# Mutating an antibody Fv against an anti-sigma factor antagonist

The target was an anti-sigma factor antagonist from unclassified Actinomycetota: MVMTLALAVDQTRSPTVLSVGGELDLNTAPELLEALTRLIDAGLRTVIVDLAGVGFCDSSGLSVLVRMRNRLDELGGELTMAGATPIVARVLEVSGLTEVFSIYPSVDEARAALDGPNGLDGPNGPSGLDGSAAGLPDDGRGPGTRLVE

The starting Fv, with heavy-chain (HC) and light-chain (LC) residues numbered sequentially along each chain: VH: EVQLQESGPSLVKPSQTLSLTCSVTGDVRKFMFLSWIRKFPGNKLEYMGYIIRIGIAFYHPSLKSRISITRDTSKNQYYLQLNSVTTEDTATYYCASYGQDVWGAGTTVTVSS VL: DIVLTQSPATLSVTPGDSVSLSCRASQSVSGFVHWYQQKSHESPRLLIKYTSELVSGIPSRFSGSGSGTDFTLSINSVETEDFGMYFCQQDYTLGYTFGGGTKLEIK

Predicted complex (target, then binder):
Amino acid sequence: MVMTLALAVDQTRSPTVLSVGGELDLNTAPELLEALTRLIDAGLRTVIVDLAGVGFCDSSGLSVLVRMRNRLDELGGELTMAGATPIVARVLEVSGLTEVFSIYPSVDEARAALDGPNGLDGPNGPSGLDGSAAGLPDDGRGPGTRLVE
Amino acid sequence: EVQLQESGPSLVKPSQTLSLTCSVTGDVRKFMFLSWIRKFPGNKLEYMGYIIRIGIAFYHPSLKSRISITRDTSKNQYYLQLNSVTTEDTATYYCASYGQDVWGAGTTVTVSS
Amino acid sequence: DIVLTQSPATLSVTPGDSVSLSCRASQSVSGFVHWYQQKSHESPRLLIKYTSELVSGIPSRFSGSGSGTDFTLSINSVETEDFGMYFCQQDYTLGYTFGGGTKLEIK
Repeated sequence: MVMTLALAVDQTRSPTVLSVGGELDLNTAPELLEALTRLIDAGLRTVIVDLAGVGFCDSSGLSVLVRMRNRLDELGGELTMAGATPIVARVLEVSGLTEVFSIYPSVDEARAALDGPNGLDGPNGPSGLDGSAAGLPDDGRGPGTRLVE
Repeated sequence: EVQLQESGPSLVKPSQTLSLTCSVTGDVRKFMFLSWIRKFPGNKLEYMGYIIRIGIAFYHPSLKSRISITRDTSKNQYYLQLNSVTTEDTATYYCASYGQDVWGAGTTVTVSS
Repeated sequence: DIVLTQSPATLSVTPGDSVSLSCRASQSVSGFVHWYQQKSHESPRLLIKYTSELVSGIPSRFSGSGSGTDFTLSINSVETEDFGMYFCQQDYTLGYTFGGGTKLEIK
């Protein structure tokens, strides 16, 4: 039996918020991939992913987030995360992905950061995944990092 | 725009670790995802995993207990380690850019006693 | 693992024929299917990404279509340089897989 994600899109305010609920694993992560792909195909370039409802995330979920951040970076956009639960926040920290993503405690804080005067210089600066103008920070380039499962 | 080249041993004994290197040259600024793929005798392809430029790797679940993909930023090199090989690991091994359609020429590895 | 079943295993045609190669997934992959060509003694070459997006530099006689579990690579008016192996690949779930391939050969 395959568990499904609870997904809700809020476009009443810019930027669009995609709220995710459930467990992100091999069986459910594709639903997140589809949802983000639909938003990108509809022309959206800045998306907040609200993780407050996510109780578990493994390498399948992380792979989707990494791939979609890279795709948005290539299009000149931004993927921002908000509201990670303690378990998910630890997964992001241990995997080294806190250096990759803009992560805020809540959607409200993410919106405030994106509406500020510094929106042009957001976390997609020199630290992007593909070596574009929004490349990832190059500080402390070390050996490869293993995913937490 | 980038070039990829695999290197490593052509013969490995069972139970040993297979270690391969992918060297990346050319315009590496846009090179982000490095994949390892292998082709078995009989023309079957298997996606093994990938690593992003900052060093985080994602593995095929069937291999994750014995695979390691790493990189050395100073050399523009990426590495594959596959532990505890058997004759079933005999294949041609490719490195490739994911989504950019750049592949190395491949290196054939035989696992035999 | 998502199994990709390609058919036919071998397709024998004359240059100028138009052909369709099938890729069926064991579950929906929502259009996250890509097509590769591999000629003898060469590395694979990406032809089509995301079901139907033709890769830059690939001749327009190649096209892709499909949805859900059923995907097709079409070659309109096969040329002699097109003979070789064709593979579909999915990246819908981590644990990406390839199909078993279709050999396109001269009749």

All structures and binding effects described here were predicted by computation, and none was measured.

## Step 1: LC Asp91

Asparagine in place of LC Asp91, in CDR-L3, came out about level with the starting design in the prediction. The neutral amide lost the salt bridge to target Arg67 but kept the backbone hydrogen bond. The binder shifted and made new contacts with target Glu149, which may have compensated. The starting design remained the incumbent.

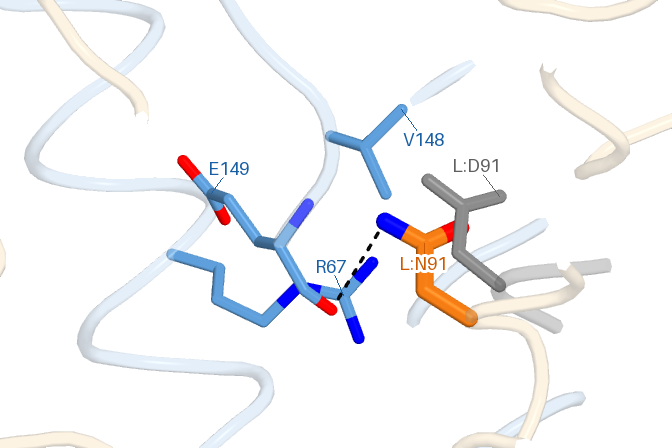
Asparagine in place of LC Asp91 near target Arg67 and Glu149, with the old side chain gray, the new one orange and target residues blue. These views use one predicted model apiece and draw its polar contacts as dashes; the text goes by what most predictions agree on, which may be fewer bonds.

## Step 2: HC Ile54 and Gly55

Tyrosine in place of HC Ile54, with arginine in place of HC Gly55, came out behind in the prediction. In CDR-H2, the tyrosine traded isoleucine's packing against target Val100 for contact with Gly96 and a hydrogen bond to Glu99. The arginine only grazed target Val94 and Ser95. The new contacts apparently did not repay the lost packing, and both mutations were dropped.

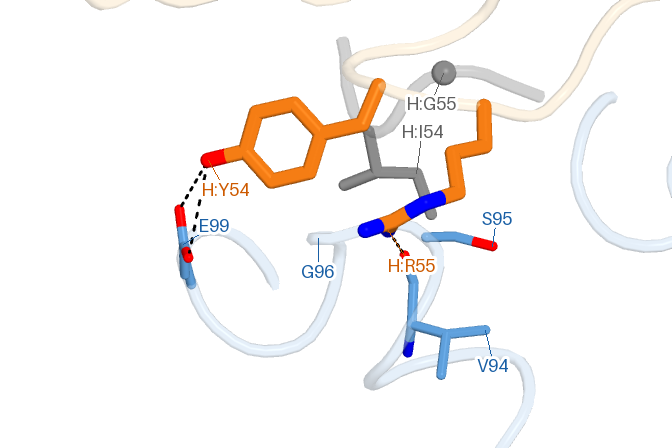
Tyrosine in place of HC Ile54 and arginine in place of HC Gly55, near target Val94, Ser95, Gly96 and Glu99.

## Step 3: HC Arg53 and Gly55

With glutamate in place of HC Arg53 and threonine in place of HC Gly55, the design came out far behind in the prediction. Neither original residue had touched the target steadily. Glutamate now lay against target Leu97 and Val100, plausibly a poor setting for a charge, while threonine hydrogen-bonded to the Val94 backbone. The binder moved, breaking the hydrogen bond from LC Tyr96 to target Arg67. The incumbent stayed.

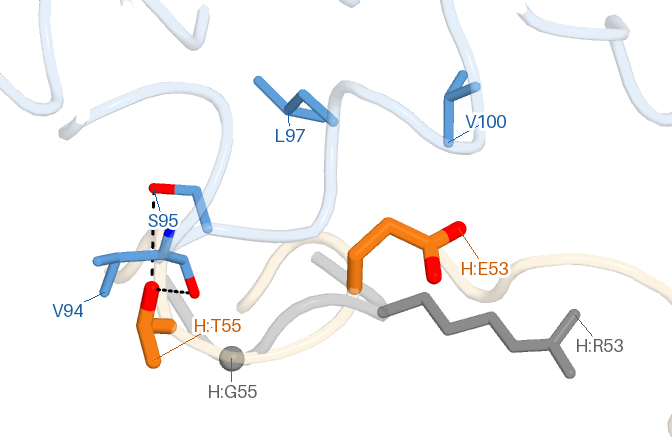
Glutamate in place of HC Arg53 and threonine in place of HC Gly55, near target Val94, Leu97 and Val100.

## Step 4: HC Phe58

Tyrosine in place of HC Phe58 came out far behind in the prediction and was discarded. Phenylalanine had rested on helical target residues Leu62, Ser63 and Val66, whereas the variant could not be placed reliably. Tyrosine adds only a hydroxyl, suggesting that this spot lacked room or a polar partner for it.

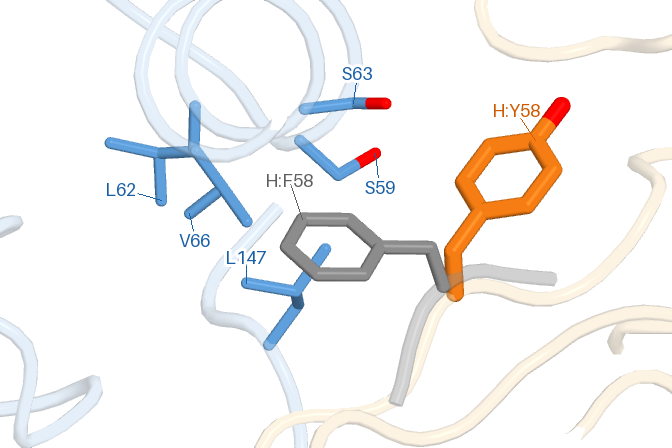
Tyrosine in place of HC Phe58, overlaid on the earlier pose near target Leu62, Ser63 and Val66.

## Step 5: HC Ile56

Leucine in place of HC Ile56 came out ahead in the prediction. This CDR-H2 residue kept its contact with target Leu97 and, as the binder shifted, added Ser95. Leucine is equally large but branches farther from the backbone, which probably fitted this surface better. The variant became the incumbent.

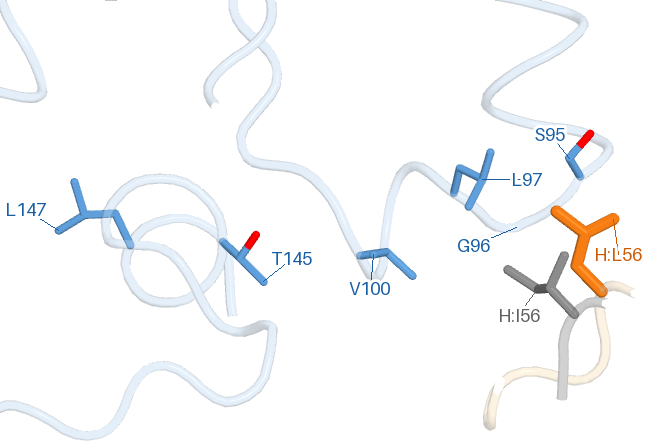
Leucine in place of HC Ile56, near target Ser95 and Leu97.

## Step 6: HC Tyr50 and Phe58

Proline in place of HC Tyr50 and glutamine in place of HC Phe58 came out far behind in the prediction. The tyrosine had hydrogen-bonded to target Ser63, and the phenylalanine had covered Leu62 and Ser63. No dependable binding arrangement emerged. Proline can distort a strand and glutamine is polar, so either could have been responsible. Neither was kept.

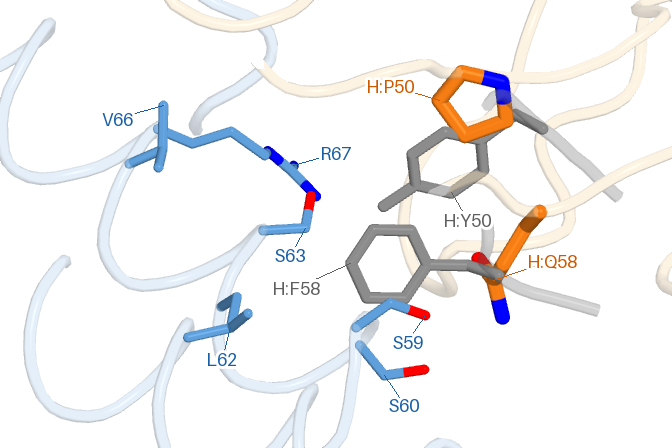
Proline in place of HC Tyr50 and glutamine in place of HC Phe58, near target Leu62 and Ser63.

## Step 7: LC Tyr50 and Tyr96

Serine in place of LC Tyr50, together with glycine in place of LC Tyr96, came out far behind in the prediction. The CDR-L2 tyrosine had leaned on target Arg71, and the CDR-L3 tyrosine had hydrogen-bonded to Arg67. Neither small replacement held a steady contact, suggesting that both arginines lost useful cover. The incumbent stood.

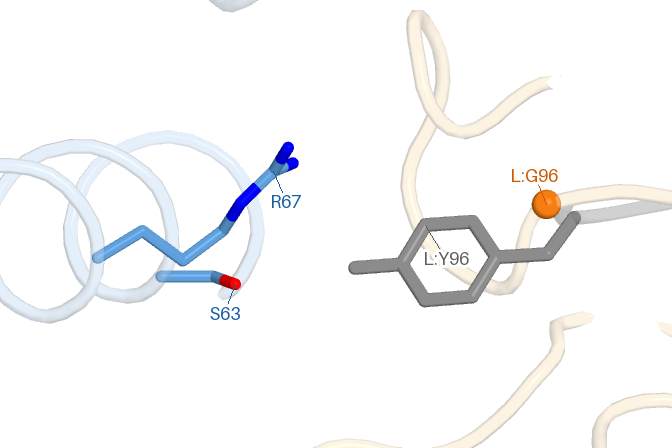
Glycine in place of LC Tyr96, near target Ser63 and Arg67.

## Step 8: HC Tyr50 and Tyr98

A design with tryptophan in place of HC Tyr50 and isoleucine in place of HC Tyr98 came out far behind in the prediction. The tyrosines had hydrogen-bonded to target Ser63 and Arg67, respectively, and the variant's placement was uncertain. Removing both hydroxyls may have been costly, as may tryptophan's bulk. The pair was set aside.

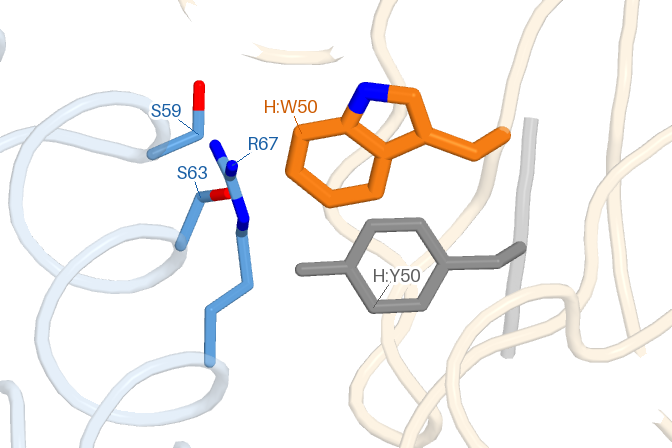
Tryptophan in place of HC Tyr50, near target Ser59, Ser63 and Arg67.

## Step 9: HC Phe31 and LC Thr93

Tryptophan in place of HC Phe31, with asparagine in place of LC Thr93, came out ahead in the prediction. In CDR-H1, phenylalanine had made no lasting contact, but the larger ring reached target Arg69 and Val100. The asparagine exchanged a glancing contact with target Pro30 for packing against Leu26. Either gain could have helped, and both mutations entered the incumbent.

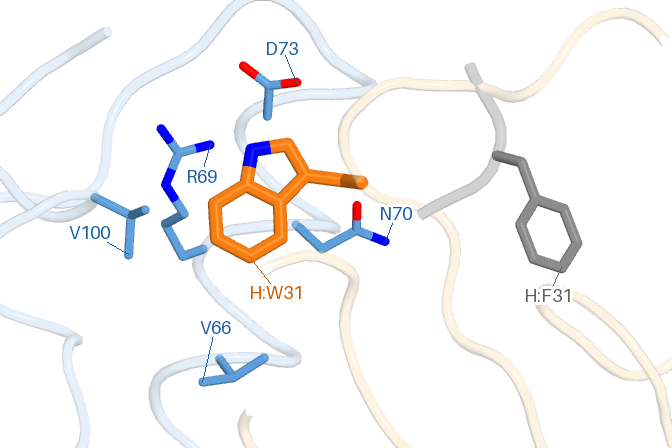
Tryptophan in place of HC Phe31, near target Val66, Arg69, Asn70, Asp73 and Val100.

## Step 10: HC Gly99 and LC Gly31

Leucine in place of HC Gly99 and threonine in place of LC Gly31 came out ahead in the prediction. Neither position, in CDR-H3 and CDR-L1 respectively, touched the target steadily before or after. Elsewhere, HC Trp31 gained target Val66 and Asp73, while LC Ser30 and LC Tyr96 lost their hydrogen bonds to the target. The contacts did not clearly explain the result, though replacing glycines may have stiffened the loops. Both mutations were carried forward.

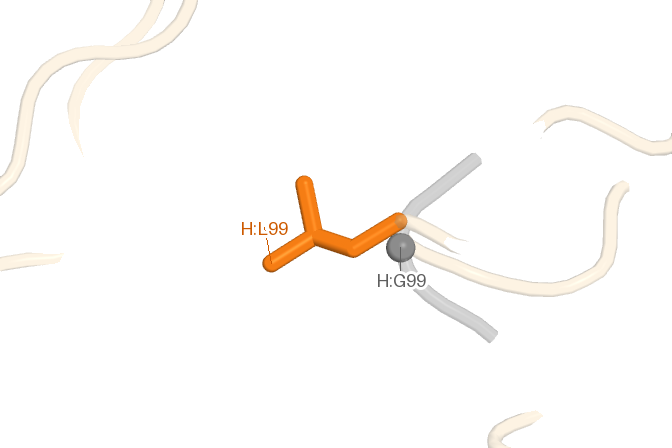
Leucine in place of HC Gly99, with no target residue near enough to draw.

## Step 11: HC Trp31 and Phe58

With phenylalanine in place of HC Trp31 and valine in place of HC Phe58, the design came out far behind in the prediction. The tryptophan had spanned target Val66, Arg69, Asn70, Asp73 and Val100, and Phe58 had covered Ser59, Leu62 and Ser63. The variant could not be positioned with confidence. Earlier designs had tolerated HC Phe31, so valine was the likelier cause, though it was not tested alone. The incumbent held.

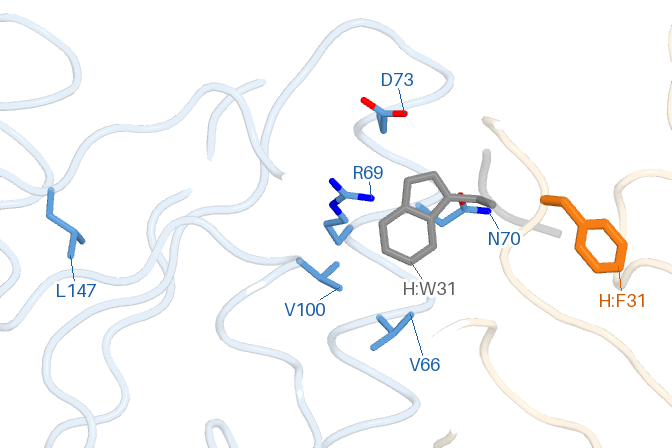
Phenylalanine in place of HC Trp31, near target Val66, Arg69, Asn70 and Asp73.

## Step 12: HC Leu56

Tryptophan in place of HC Leu56 came out far behind in the prediction. It kept leucine's contact with target Ser95 but lost Leu97. The binder moved, and HC Trp31 left target Val66, Arg69 and Asn70, although LC Lys49 gained a salt bridge to target Glu74. The ring was probably too bulky for a site that accepted isoleucine and leucine. Leucine stayed.

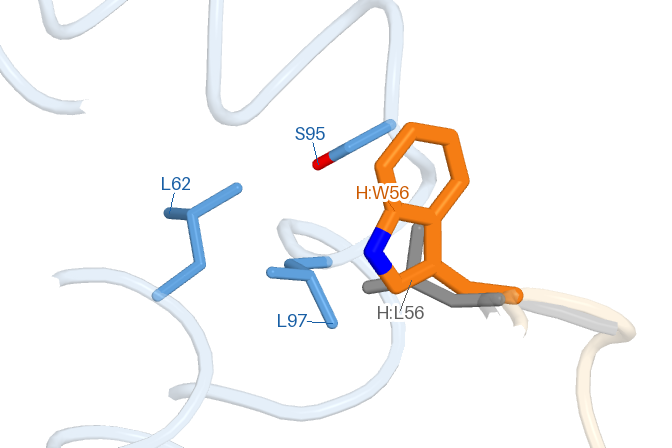
Tryptophan in place of HC Leu56, near target Leu62, Ser95 and Leu97.

## Step 13: HC Tyr50 and LC Tyr96

Histidine in place of HC Tyr50, paired with glutamate in place of LC Tyr96, came out behind in the prediction. The HC hydrogen bond to target Ser63 disappeared, as did the LC tyrosine's faint contacts with Ser63 and Arg67. Glutamate formed no salt bridge with that arginine. Both replacements may have been too short, and neither was retained.

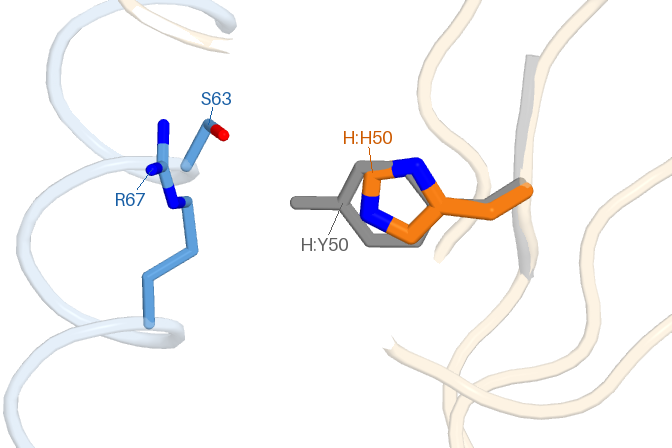
Histidine in place of HC Tyr50, near target Ser63 and Arg67.

## Step 14: LC Ser30 and Gly95

Asparagine in place of both LC Ser30 and LC Gly95 came out far behind in the prediction. Serine had sat against target Glu34, and glycine had just brushed Leu26. No trustworthy complex resulted, perhaps because one site could not accept a larger residue. The incumbent was unchanged.

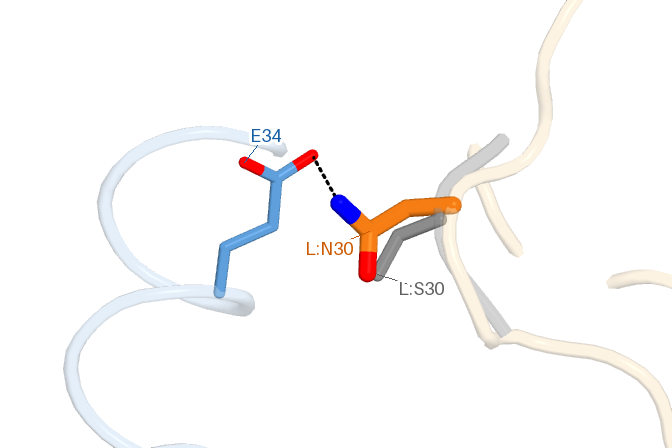
Asparagine in place of LC Ser30, near target Glu34.

## Step 15: LC Asp91 and Tyr96

Leucine in place of LC Asp91 and asparagine in place of LC Tyr96 came out far behind in the prediction. Leucine kept only the backbone hydrogen bond to target Arg67, asparagine made no steady contact, and HC Trp31 lost target Val66 and Asp73. Since step 1 had tolerated losing the salt bridge, leucine's nonpolar side chain or the missing tyrosine may have mattered more. Both mutations were dropped.

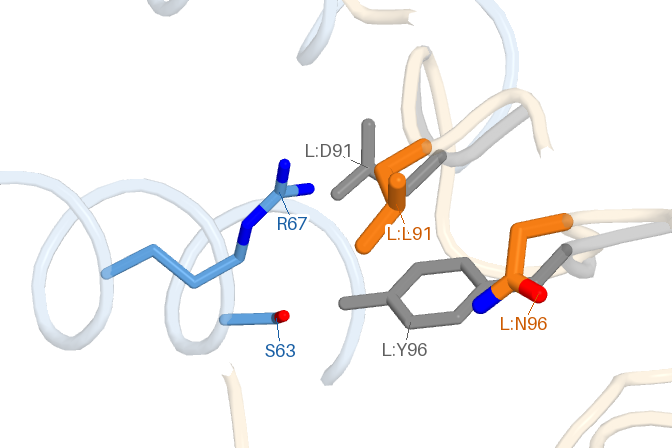
Leucine in place of LC Asp91 and asparagine in place of LC Tyr96, near target Ser63 and Arg67.

## The final design

The best design, from step 10, carried HC Trp31, Leu56 and Leu99, plus LC Thr31 and Asn93. It came out far ahead of the start in the prediction, with a confidently modelled interface.

Its sequence was: VH: EVQLQESGPSLVKPSQTLSLTCSVTGDVRKWMFLSWIRKFPGNKLEYMGYIIRIGLAFYHPSLKSRISITRDTSKNQYYLQLNSVTTEDTATYYCASYLQDVWGAGTTVTVSS VL: DIVLTQSPATLSVTPGDSVSLSCRASQSVSTFVHWYQQKSHESPRLLIKYTSELVSGIPSRFSGSGSGTDFTLSINSVETEDFGMYFCQQDYNLGYTFGGGTKLEIK

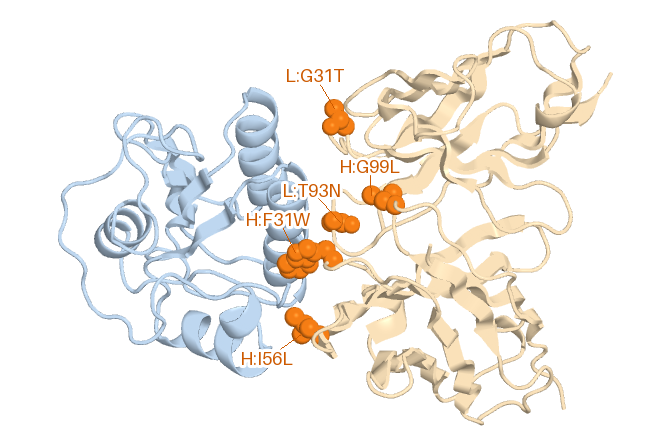
The final complex, with the target pale blue, the binder pale orange and the mutated side chains as orange spheres.

## What the predictions favored

The interface centered on the target helix running from Ser59 through Asp73. The predictions favored nonpolar rings against it, namely HC Trp31, Phe33 and Phe58, with HC Tyr50 hydrogen-bonding to target Ser63. Beside that helix, target Leu97 and Val100 suited medium aliphatic side chains, HC Leu56 and Ile54.

Target Arg67 was met by LC Asp91, where a small polar side chain seemed sufficient. LC Phe32 and Tyr92 covered the target helix bearing Pro30, Leu33, Glu34 and Thr37, though neither was varied.

The clearest things to avoid, each shown by a single mutation, were a hydroxyl on HC Phe58 and tryptophan's bulk at HC position 56. Every design replacing HC Gly55, HC Tyr50 or LC Tyr96 also came out behind in the prediction, but always alongside another mutation, so the case for keeping those residues was less certain.